The binder covered a broad patch of a DsbA family oxidoreductase from Pseudonocardia. On one side were helices bearing aromatic and methionine side chains, and on the other were exposed strands and their adjoining loops. Every complex described here was a computer model, and every outcome a prediction drawn from it rather than a measurement.

Target sequence: MTTSTPHRTDARLRIDLWSDVVCPWCYLGAARLRKAIDGSPRADSIDLVLHAYELDPTAPARARPNLEYLTAKFGVPAAQVEEMEAGMAARAAAEGLPYTAHRPHAATFDIHRLLAHAAQTGAAEPLMTVLQRELFSGGRDVFDHAVLADLAAEVGLDRGAAAEVLAGTAHTGDVRADIADAQRIGVRGVPFAVLAGRLGVSGASEVDGYAHAIERAWEIVDEG

Starting binder, an 89-residue minibinder: MKKKKRLIEQIEKFLRKLDKHLENEDFDAFDQNDWFAFYYYFYPYFDPSSPPIMEINPSKDYSSEVFKQIIAYMRDALRKLLAELEAEQ

Structure prediction before any mutation:
């Protein structure tokens, strides 16, 4: 008895992920999605493509302490914001991820321009990962352009080129196109994943939920 | 005590708003604060099942159909949380 015909070895699954570096659920969701991808039998045939989204397009350009930002944004007592952050910190800790309420918060448009630059050489996900880790661990100020250029260099990008992207306007159109695409689909918040161009997952799924979505997406890809 | 009662009241207020959006099909009135309330304010208090997998067509404007599914999911998740909080009293 011969074995069954192998899967189409040239087939690839594209996952398009809209995310924002300041979003705590994007941080947890990215880790969960990566685990689901790495756990897939066909992990090497999955392409994860990051897209820009601004959780708050009106966020201040100059970084502010996160708790001050959130208190003003939600219009609630500071103690309530601290309780919300404690809940997120507990979730992150249960997953082995560092998380502090004491971090900076600012506009993310320039970070997305740098991520679009990184995407040209396949470094977008590595860069987002280190940015999220620095931000949520209370490390370096990821809103500082010099820090951003240093972090870009740490994931293999040319530091000078990264600094020039940050100082200029490169990739503005790419970022705006990503945001416009999200609006057309009906995305109102992140993380938001589209698998095989046909299946959407809104919000951070559990690892098993992402794994299930990946299995369904492969059925679509394999059928045609 | 006071924190739990306030959370219940906030959930009930949010649920009434979601019900109105679904009844009126007025999804353009769903704003950034509604999104923040669910994914940032309420979501940390519970760990709901994975969000539904939705059918998407990025070449078309399906915003209303996607949004309807998201609002229904939010409503169902918060109804479960509310029931759990009330059972703990």
């Amino acid at each position: 008895m011969t074995t069954s015909t192998p899967h189409r070895t040239d087939a690839r699954l594209r996952i398009d992920l809209w995310s924002d570096v300041v979003c705590p659920w994007c941080y947890l969701g990215a880790a969960r999605l990566r685990k689901a991808i790495d756990g897939s039998p066909r992990a090497d045939s999955i392409d994860l493509v990051l897209h820009a989204y601004e959780l708050d397009p009106t966020a201040p350009a100059r970084a502010r302490p996160n708790l001050e930002y959130l208190t003003a944004k939600f219009g609630v007592p500071a103690a309530q914001v601290e309780e919300m952050e404690a809940g997120m910190a507990a979730r992150a800790a249960a997953e082995g991820l560092p998380y502090t309420a004491h971090r900076p918060h600012a506009a993310t448009f320039d970070i997305h321009r740098l991520l679009a630059h990184a995407a040209q050489t396949g470094a977008a996900e590595p860069l987002m990962t280190v940015l999220q880790r620095e931000l949520f661990s209370g490390g370096r100020d990821v809103f500082d352009h010099a820090v951003l250029a240093d972090l870009a260099a740490e994931v293999g990008l040319d530091r000078g080129a990264a600094a020039e992207v940050l100082a200029g306007t490169a990739h503005t159109g790419d970022v705006r196109a990503d945001i416009a695409d999200a609006q057309r689909i009906g995305v109102r918040g992140v993380p938001f994943a589209v698998l095989a161009g046909r299946l959407g997952v809104s919000g951070a799924s559990e690892v098993d939920g992402y794994a299930h979505a990946i299995e369904r997406a492969w059925e679509i890809v394999d059928e045609g | 005590m006071k924190k739990k009662k306030r959370l219940i009241e906030q959930i009930e207020k949010f649920l009434r708003k979601l019900d109105k959006h679904l009844e009126n099909e007025d999804f353009d009135a769903f704003d950034q604060n509604d999104w923040f309330a669910f994914y940032y304010y309420f979501y940390p208090y519970f760990d709901p099942s994975s969000p539904p997998i939705m059918e998407i067509n990025p070449s078309k404007d399906y915003s209303s159909e996607v949004f309807k599914q998201i609002i229904a999911y939010m409503r169902d998740a918060l109804r479960k949380l509310l029931a759990e909080l009330e059972a703990e009293q």

The binder laid its second helix against the target's helical side and ran a long loop along the strands. Each step placed mutations in the parent, the best binder found up to that point.

Step 1 combined F46Y, P52M and V66E. In the binder's loop, the backbone of Phe46 hydrogen-bonded to target Arg91, and Pro52 grazed target Gly200 and Val201. Val66, in the third helix, rested on target Phe192. Predicted affinity was much lower, and no reliable binding arrangement emerged. A charge beside an aromatic ring may have been costly, although the mutations could not be judged separately.

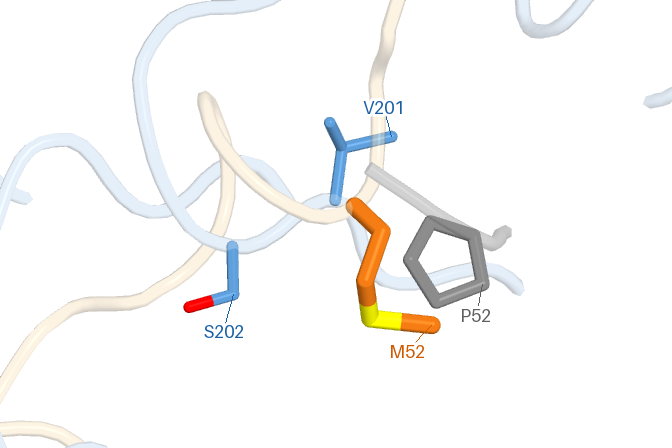
P52M near target Val201 and Ser202, with the variant overlaid on the parent's pose, the old side chain gray, the new one orange and target residues blue. Throughout, dashed lines are the polar contacts of just the one model drawn; the description keeps to bonds found in a majority of the models.

Step 2 made P51V and I56K in the loop. Pro51 lay against target Ser202 and Ser205. Ile56 packed on target Ile185, Arg198 and Gly200, and paired its backbone with Arg198. The variant had far lower predicted affinity and could not be placed with confidence. Lysine probably suited this largely nonpolar seat poorly, and losing proline may have loosened the loop.

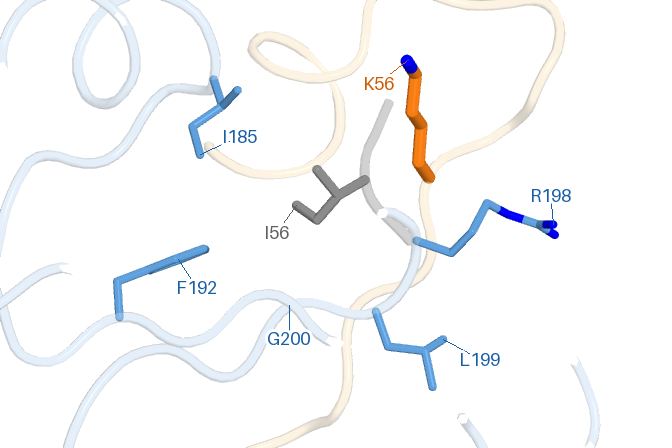
I56K with target Ile185, Phe192 and Arg198 to Gly200.

Step 3 tried Y39T, P51S and V66Y. Tyr39, in the second helix, packed on target Trp25 and Gly203 and hydrogen-bonded to Trp25 and the Ser202 backbone. Pro51 and Val66 sat on target Ser202 and Phe192, respectively. Predicted affinity fell steeply, leaving no trustworthy pose. Threonine likely could not span the distance that tyrosine had, though the other mutations may have contributed.

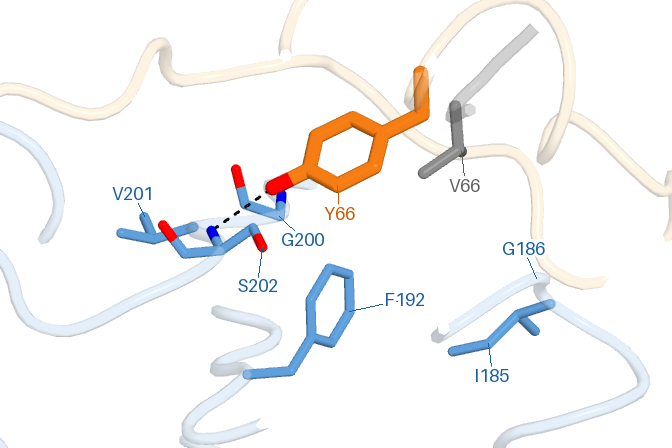
V66Y near target Ile185, Phe192 and Ser202.

Step 4 introduced W35K, Y45L and P51A. In the second helix, Trp35 covered target Arg188 and Gly189, and Tyr45 leaned on target Glu83. Pro51 met target Ser202 and Ser205. Much lower affinity was predicted. The new Lys35 still touched Arg188 and hydrogen-bonded to its backbone, but Leu45 had no lasting partner and Ala51 only brushed Ser202. A hydrogen bond apparently could not repay the lost packing, especially with lysine placed beside another positive charge.

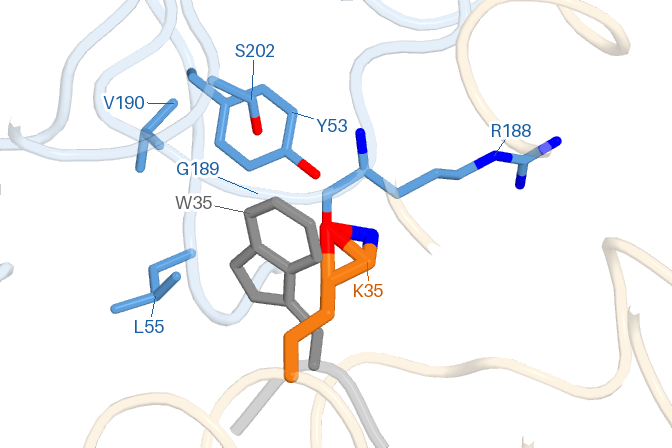
W35K with target Tyr53, Leu55 and Arg188 to Val190.

Step 5 paired K3Q with Y41F. Lys3, in the first helix, scarcely reached target Glu83. Tyr41, in the second, packed on target Gln80 and Met84 and hydrogen-bonded to Gln80. Predicted affinity was essentially unchanged, and the parent was kept. Gln3 stayed peripheral, while Phe41 settled against target Phe74, Val76 and Met84. Binder Gln10 now hydrogen-bonded to Gln80, which may explain why the tyrosine hydroxyl seemed dispensable.

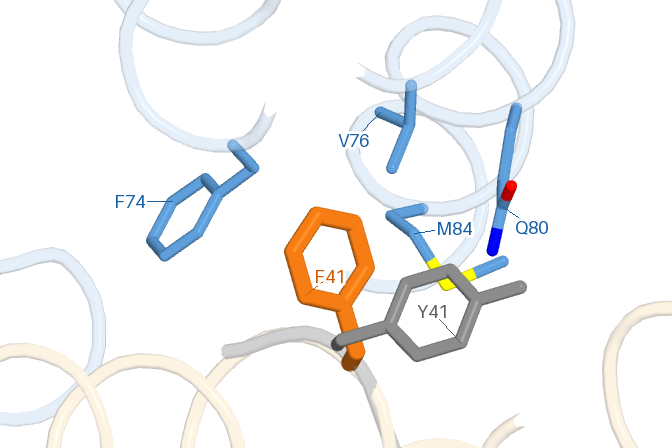
Y41F among target Phe74, Val76, Gln80 and Met84.

Step 6 brought together Y40K, Y45L and S63P. Tyr40, in the second helix, nestled among target Pro24, Leu70, Phe74 and Met84 and hydrogen-bonded to Glu85. Tyr45 touched target Glu83, and Ser63, in the third helix, skimmed target Gln183 to Gly186. The result was far lower predicted affinity, with no dependable pose. Lysine might reach Glu85 but would put a charge in a hydrophobic pocket, and proline could have disturbed the third helix.

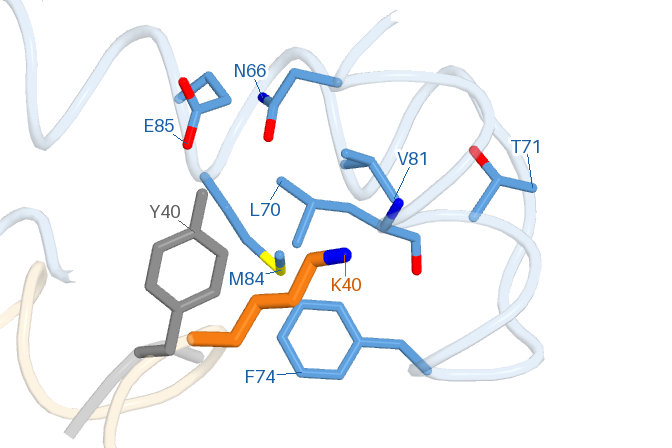
Y40K overlaid on the parent's pose, near target Leu70, Phe74, Met84 and Glu85.

Step 7 tested F36Q, M54N and P58L. Phe36, in the second helix, packed on target Leu55, Lys73 and Phe74. In the loop, Met54 lay across target Phe192, Gly200 and Ser202 and shared a backbone hydrogen bond with Gly200, while Pro58 touched target Gly197. Predicted affinity dropped sharply, and the model gave no convincing complex. Polar amides probably stripped hydrophobic contact from both sides of the interface at once.

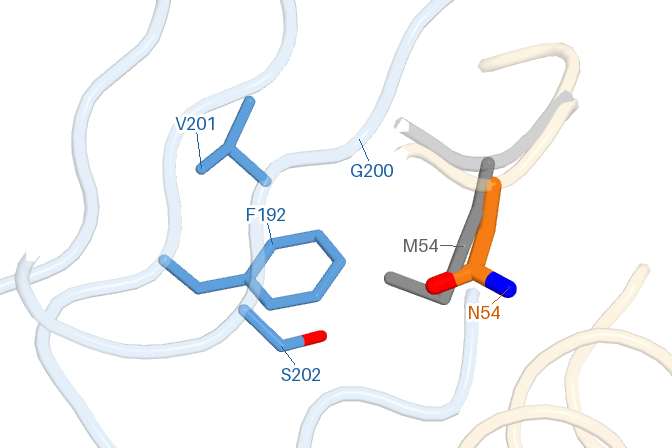
M54N beside target Phe192 and Gly200 to Ser202.

Step 8 altered the loop with F46W, D47R and P52A. The Phe46 backbone hydrogen-bonded to target Arg91, Asp47 formed a salt bridge with the same arginine, and Pro52 lightly touched target Gly200 and Val201. This binder was much lower in predicted affinity, and its placement was uncertain. Charge repulsion from Arg91 was a plausible cause, as were the bulkier ring and a more flexible loop.

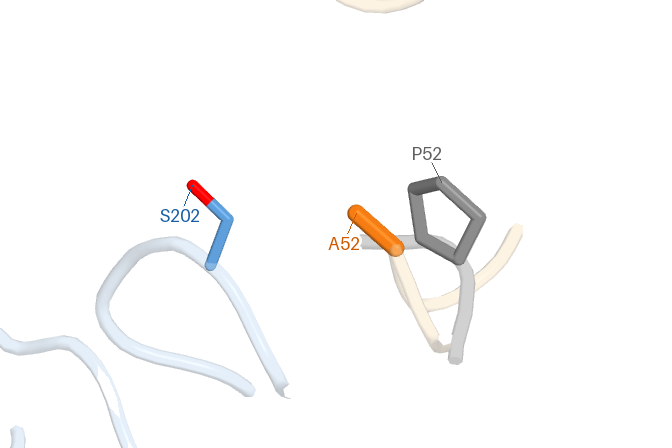
P52A next to target Ser202.

Step 9 made F36Y and Y41L in the second helix. Phe36 rested on target Leu55, Lys73 and Phe74, while Tyr41 contacted target Gln80 and Met84. Predicted affinity was higher, and this variant became the parent. Tyr36 kept the old partners and added target Asp56 and Tyr69. Leu41 and binder Ala37 both packed on Phe74, and binder Gln10 took up the hydrogen bond to Gln80. Fuller coverage around Phe74 was a likely reason, though neither mutation was tested alone.

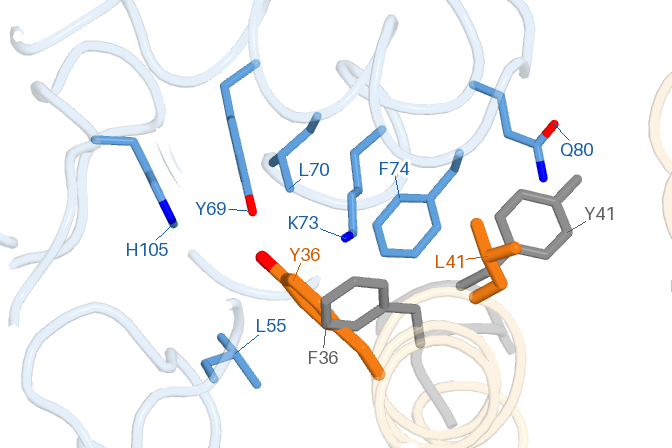
F36Y and Y41L with target Leu55, Tyr69, Lys73, Phe74 and Gln80.

Step 10 applied N33Y and Y43F to the same helix. Asn33 hydrogen-bonded to target Lys73. Tyr43 packed on target Trp25 and hydrogen-bonded to the Ala204 backbone. The pair gave lower predicted affinity. Tyr33 merely leaned on Lys73, and Phe43 retained Trp25 and gained a backbone hydrogen bond to target Arg91, but lost Ala204. Binder Tyr36 also slipped away from target Tyr69 and Lys73, and binder Tyr39 lost its hydrogen bond to target Ser202, so the cost may have spread to neighbors.

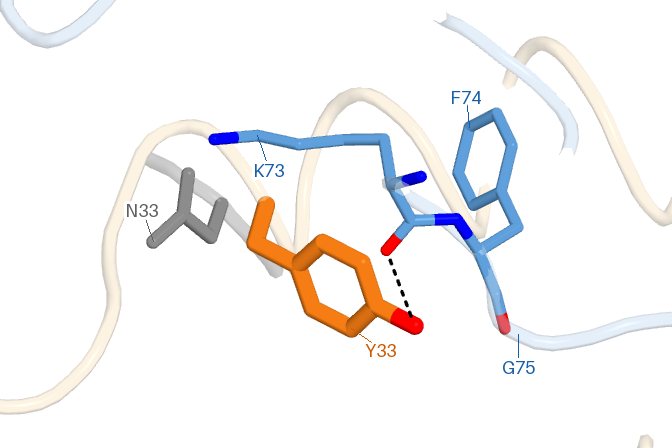
N33Y beside target Lys73, Phe74 and Gly75.

Step 11 combined Y43M, D47P and P48Q. Tyr43 contacted target Trp25 and Ala204. In this parent's loop, Asp47 had no stable partner, and Pro48 only grazed target Arg91, Ser205 and Glu206. Higher affinity was predicted, and these mutations were carried forward into the new parent. Met43 stayed on Trp25, Pro47 brushed Arg91, and Gln48 packed on Glu206. Binder Ser49 now hydrogen-bonded to the Ala204 backbone and to Glu206, and binder Ile53 reached target His212. Moving the proline may have reseated the loop, letting serine supply the bond that tyrosine gave up.

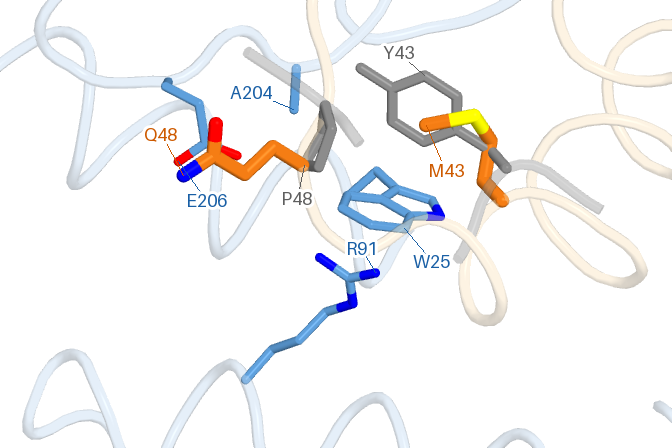
Y43M and P48Q with target Trp25, Arg91, Ala204 and Glu206.

Step 12 tried Y40I, E55G and S63E. Tyr40 packed on target Leu70, Phe74 and Met84 and hydrogen-bonded to Glu85. Glu55, in the loop, hardly touched target Arg198, and Ser63 skimmed target Arg184 to Gly186. Predicted affinity was far lower. Ile40 held Phe74 and Met84 but lost Leu70 and Glu85, while Gly55 remained marginal. Glu63 packed on Ile185 and Gly186 and gained a salt bridge to target Arg188. That gain apparently could not offset an underfilled pocket or a glycine-loosened loop.

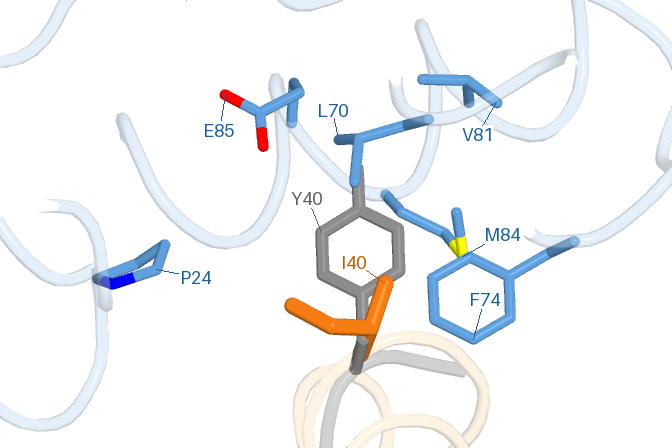
Y40I among target Leu70, Phe74, Met84 and Glu85.

Step 13 made P52I and I53V in the loop. Pro52 glanced off target Gly200 to Ser202, and Ile53 fitted among target Leu199, His212, Ala213 and Arg216. A large fall in predicted affinity followed. Ile52 gained a backbone hydrogen bond with Ser202, but Val53 kept only Leu199, and binder Pro51 shifted from Ser202 to Val201. Valine was probably too short for its pocket, and the loop seemed to have moved.

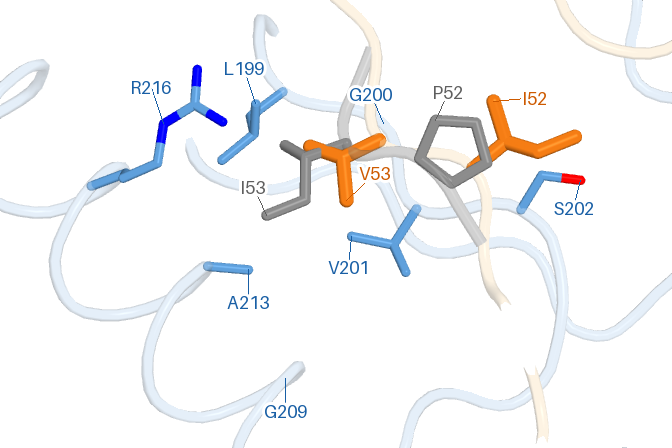
P52I and I53V with target Leu199 to Ser202, Ala213 and Arg216.

Step 14 introduced A37F, Y40F and S63I. Ala37 touched target Phe74, Tyr40 occupied its pocket with a hydrogen bond to target Glu85, and Ser63 lay at the edge of target Arg184 to Gly186. Predicted affinity came out lower. Phe40 kept the packing and added target Val81 but could not bond to Glu85, and Ile63 made little contact. Phe37 sat on Phe74 while binder Leu41 left it, suggesting crowding in addition to the lost hydroxyl.

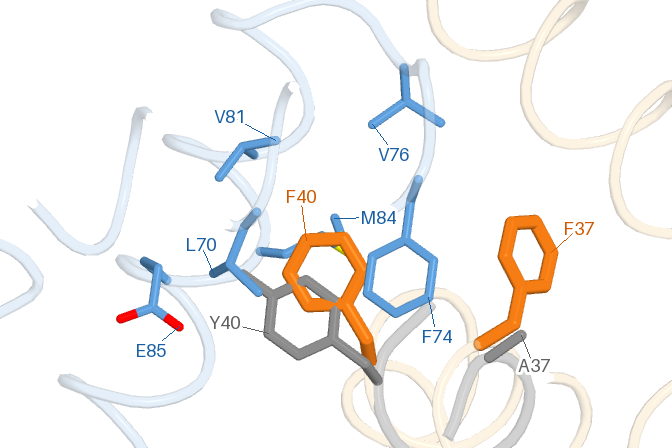
A37F and Y40F near target Leu70, Phe74, Val81, Met84 and Glu85.

Step 15 paired A37F with Y62V. Ala37 rested on target Phe74, and Tyr62, in the third helix, brushed target Arg184 and Ile185. This variant was also lower in predicted affinity. Phe37 found no new partner, and Val62 packed on Ile185. As in the previous step, binder Trp35 lost target Val187 and binder Pro44 lost target Met84. The larger ring may have displaced the helix, but those losses were not clearly its doing.

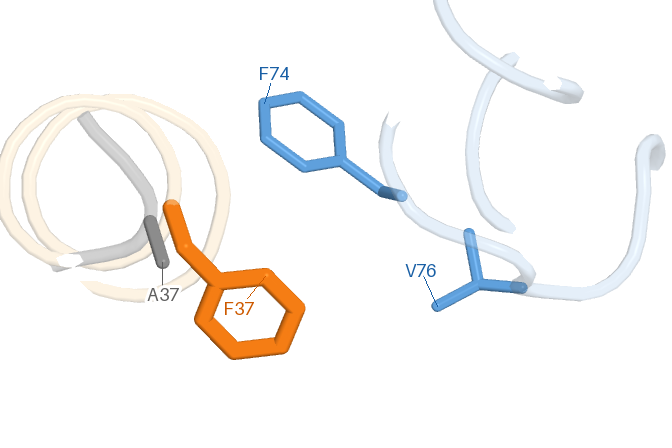
A37F beside target Phe74 and Val76.

Step 16 tested Y40F, S49P and P52I. Tyr40 sat in its pocket, bonded to target Glu85. Ser49 hydrogen-bonded to target Ala204 and Glu206, and Pro52 grazed target Gly200 to Ser202. The prediction was for lower affinity. Phe40 again gained target Val81 and lost Glu85, Ile52 packed on Ser202, and Pro49 made no consistent contact. Proline has neither a hydroxyl nor a backbone NH, so the variant probably traded useful hydrogen bonds for too little packing.

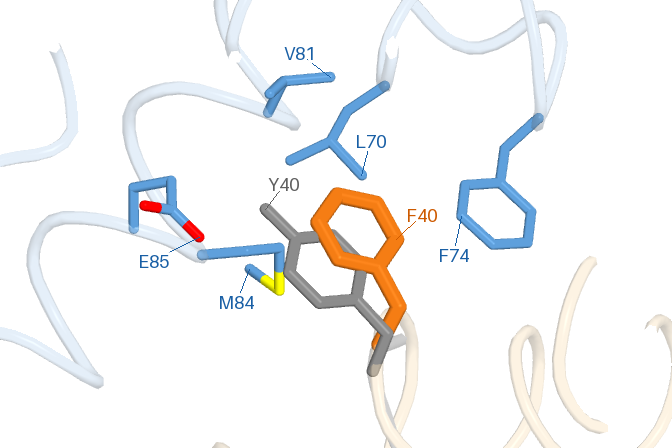
Y40F with target Leu70, Phe74, Val81, Met84 and Glu85.

The best design overall came from step 11 and carried F36Y, Y41L, Y43M, D47P and P48Q. Its predicted affinity was much higher than that of the starting binder, and its interface was modelled with confidence.

Final binder: MKKKKRLIEQIEKFLRKLDKHLENEDFDAFDQNDWYAFYYLFMPYFPQSSPPIMEINPSKDYSSEVFKQIIAYMRDALRKLLAELEAEQ

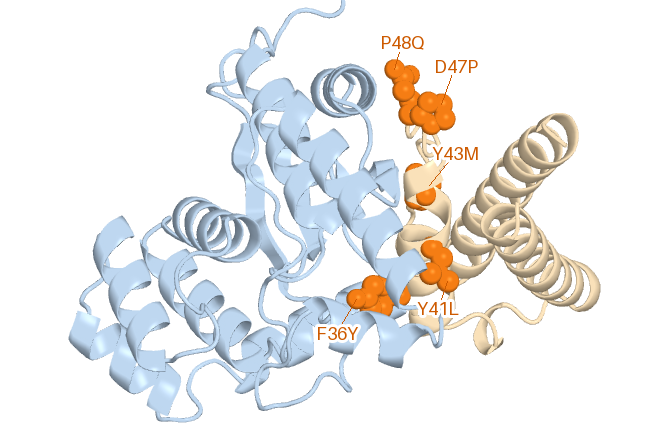
The final complex, with the target pale blue, the binder pale orange and side chains that differ from the start as orange spheres.

Because mutations always came in groups, the lessons for single positions remained inferences. On the binder's second helix, the predictions favored tryptophan at 35 over target Arg188, tyrosine at 39 near target Trp25 and Ser202, and methionine at 43 on Trp25. Around target Phe74, they favored tyrosine at 36, a small residue at 37 and leucine at 41. Position 40 fared best as tyrosine, which both filled the hydrophobic pocket and reached target Glu85.

In the binder's loop, the predictions favored prolines at 47, 51 and 52, glutamine at 48, and serine at 49 to hydrogen-bond with target Ala204 and Glu206. Hydrophobic Ile53, Met54 and Ile56 held the target's strands, the latter two also pairing through their backbones. The changes to avoid, by these predictions, were charges or polar amides in nonpolar seats, shorter side chains at 40 and 53, added bulk at 37, and positive charges facing the target's arginines.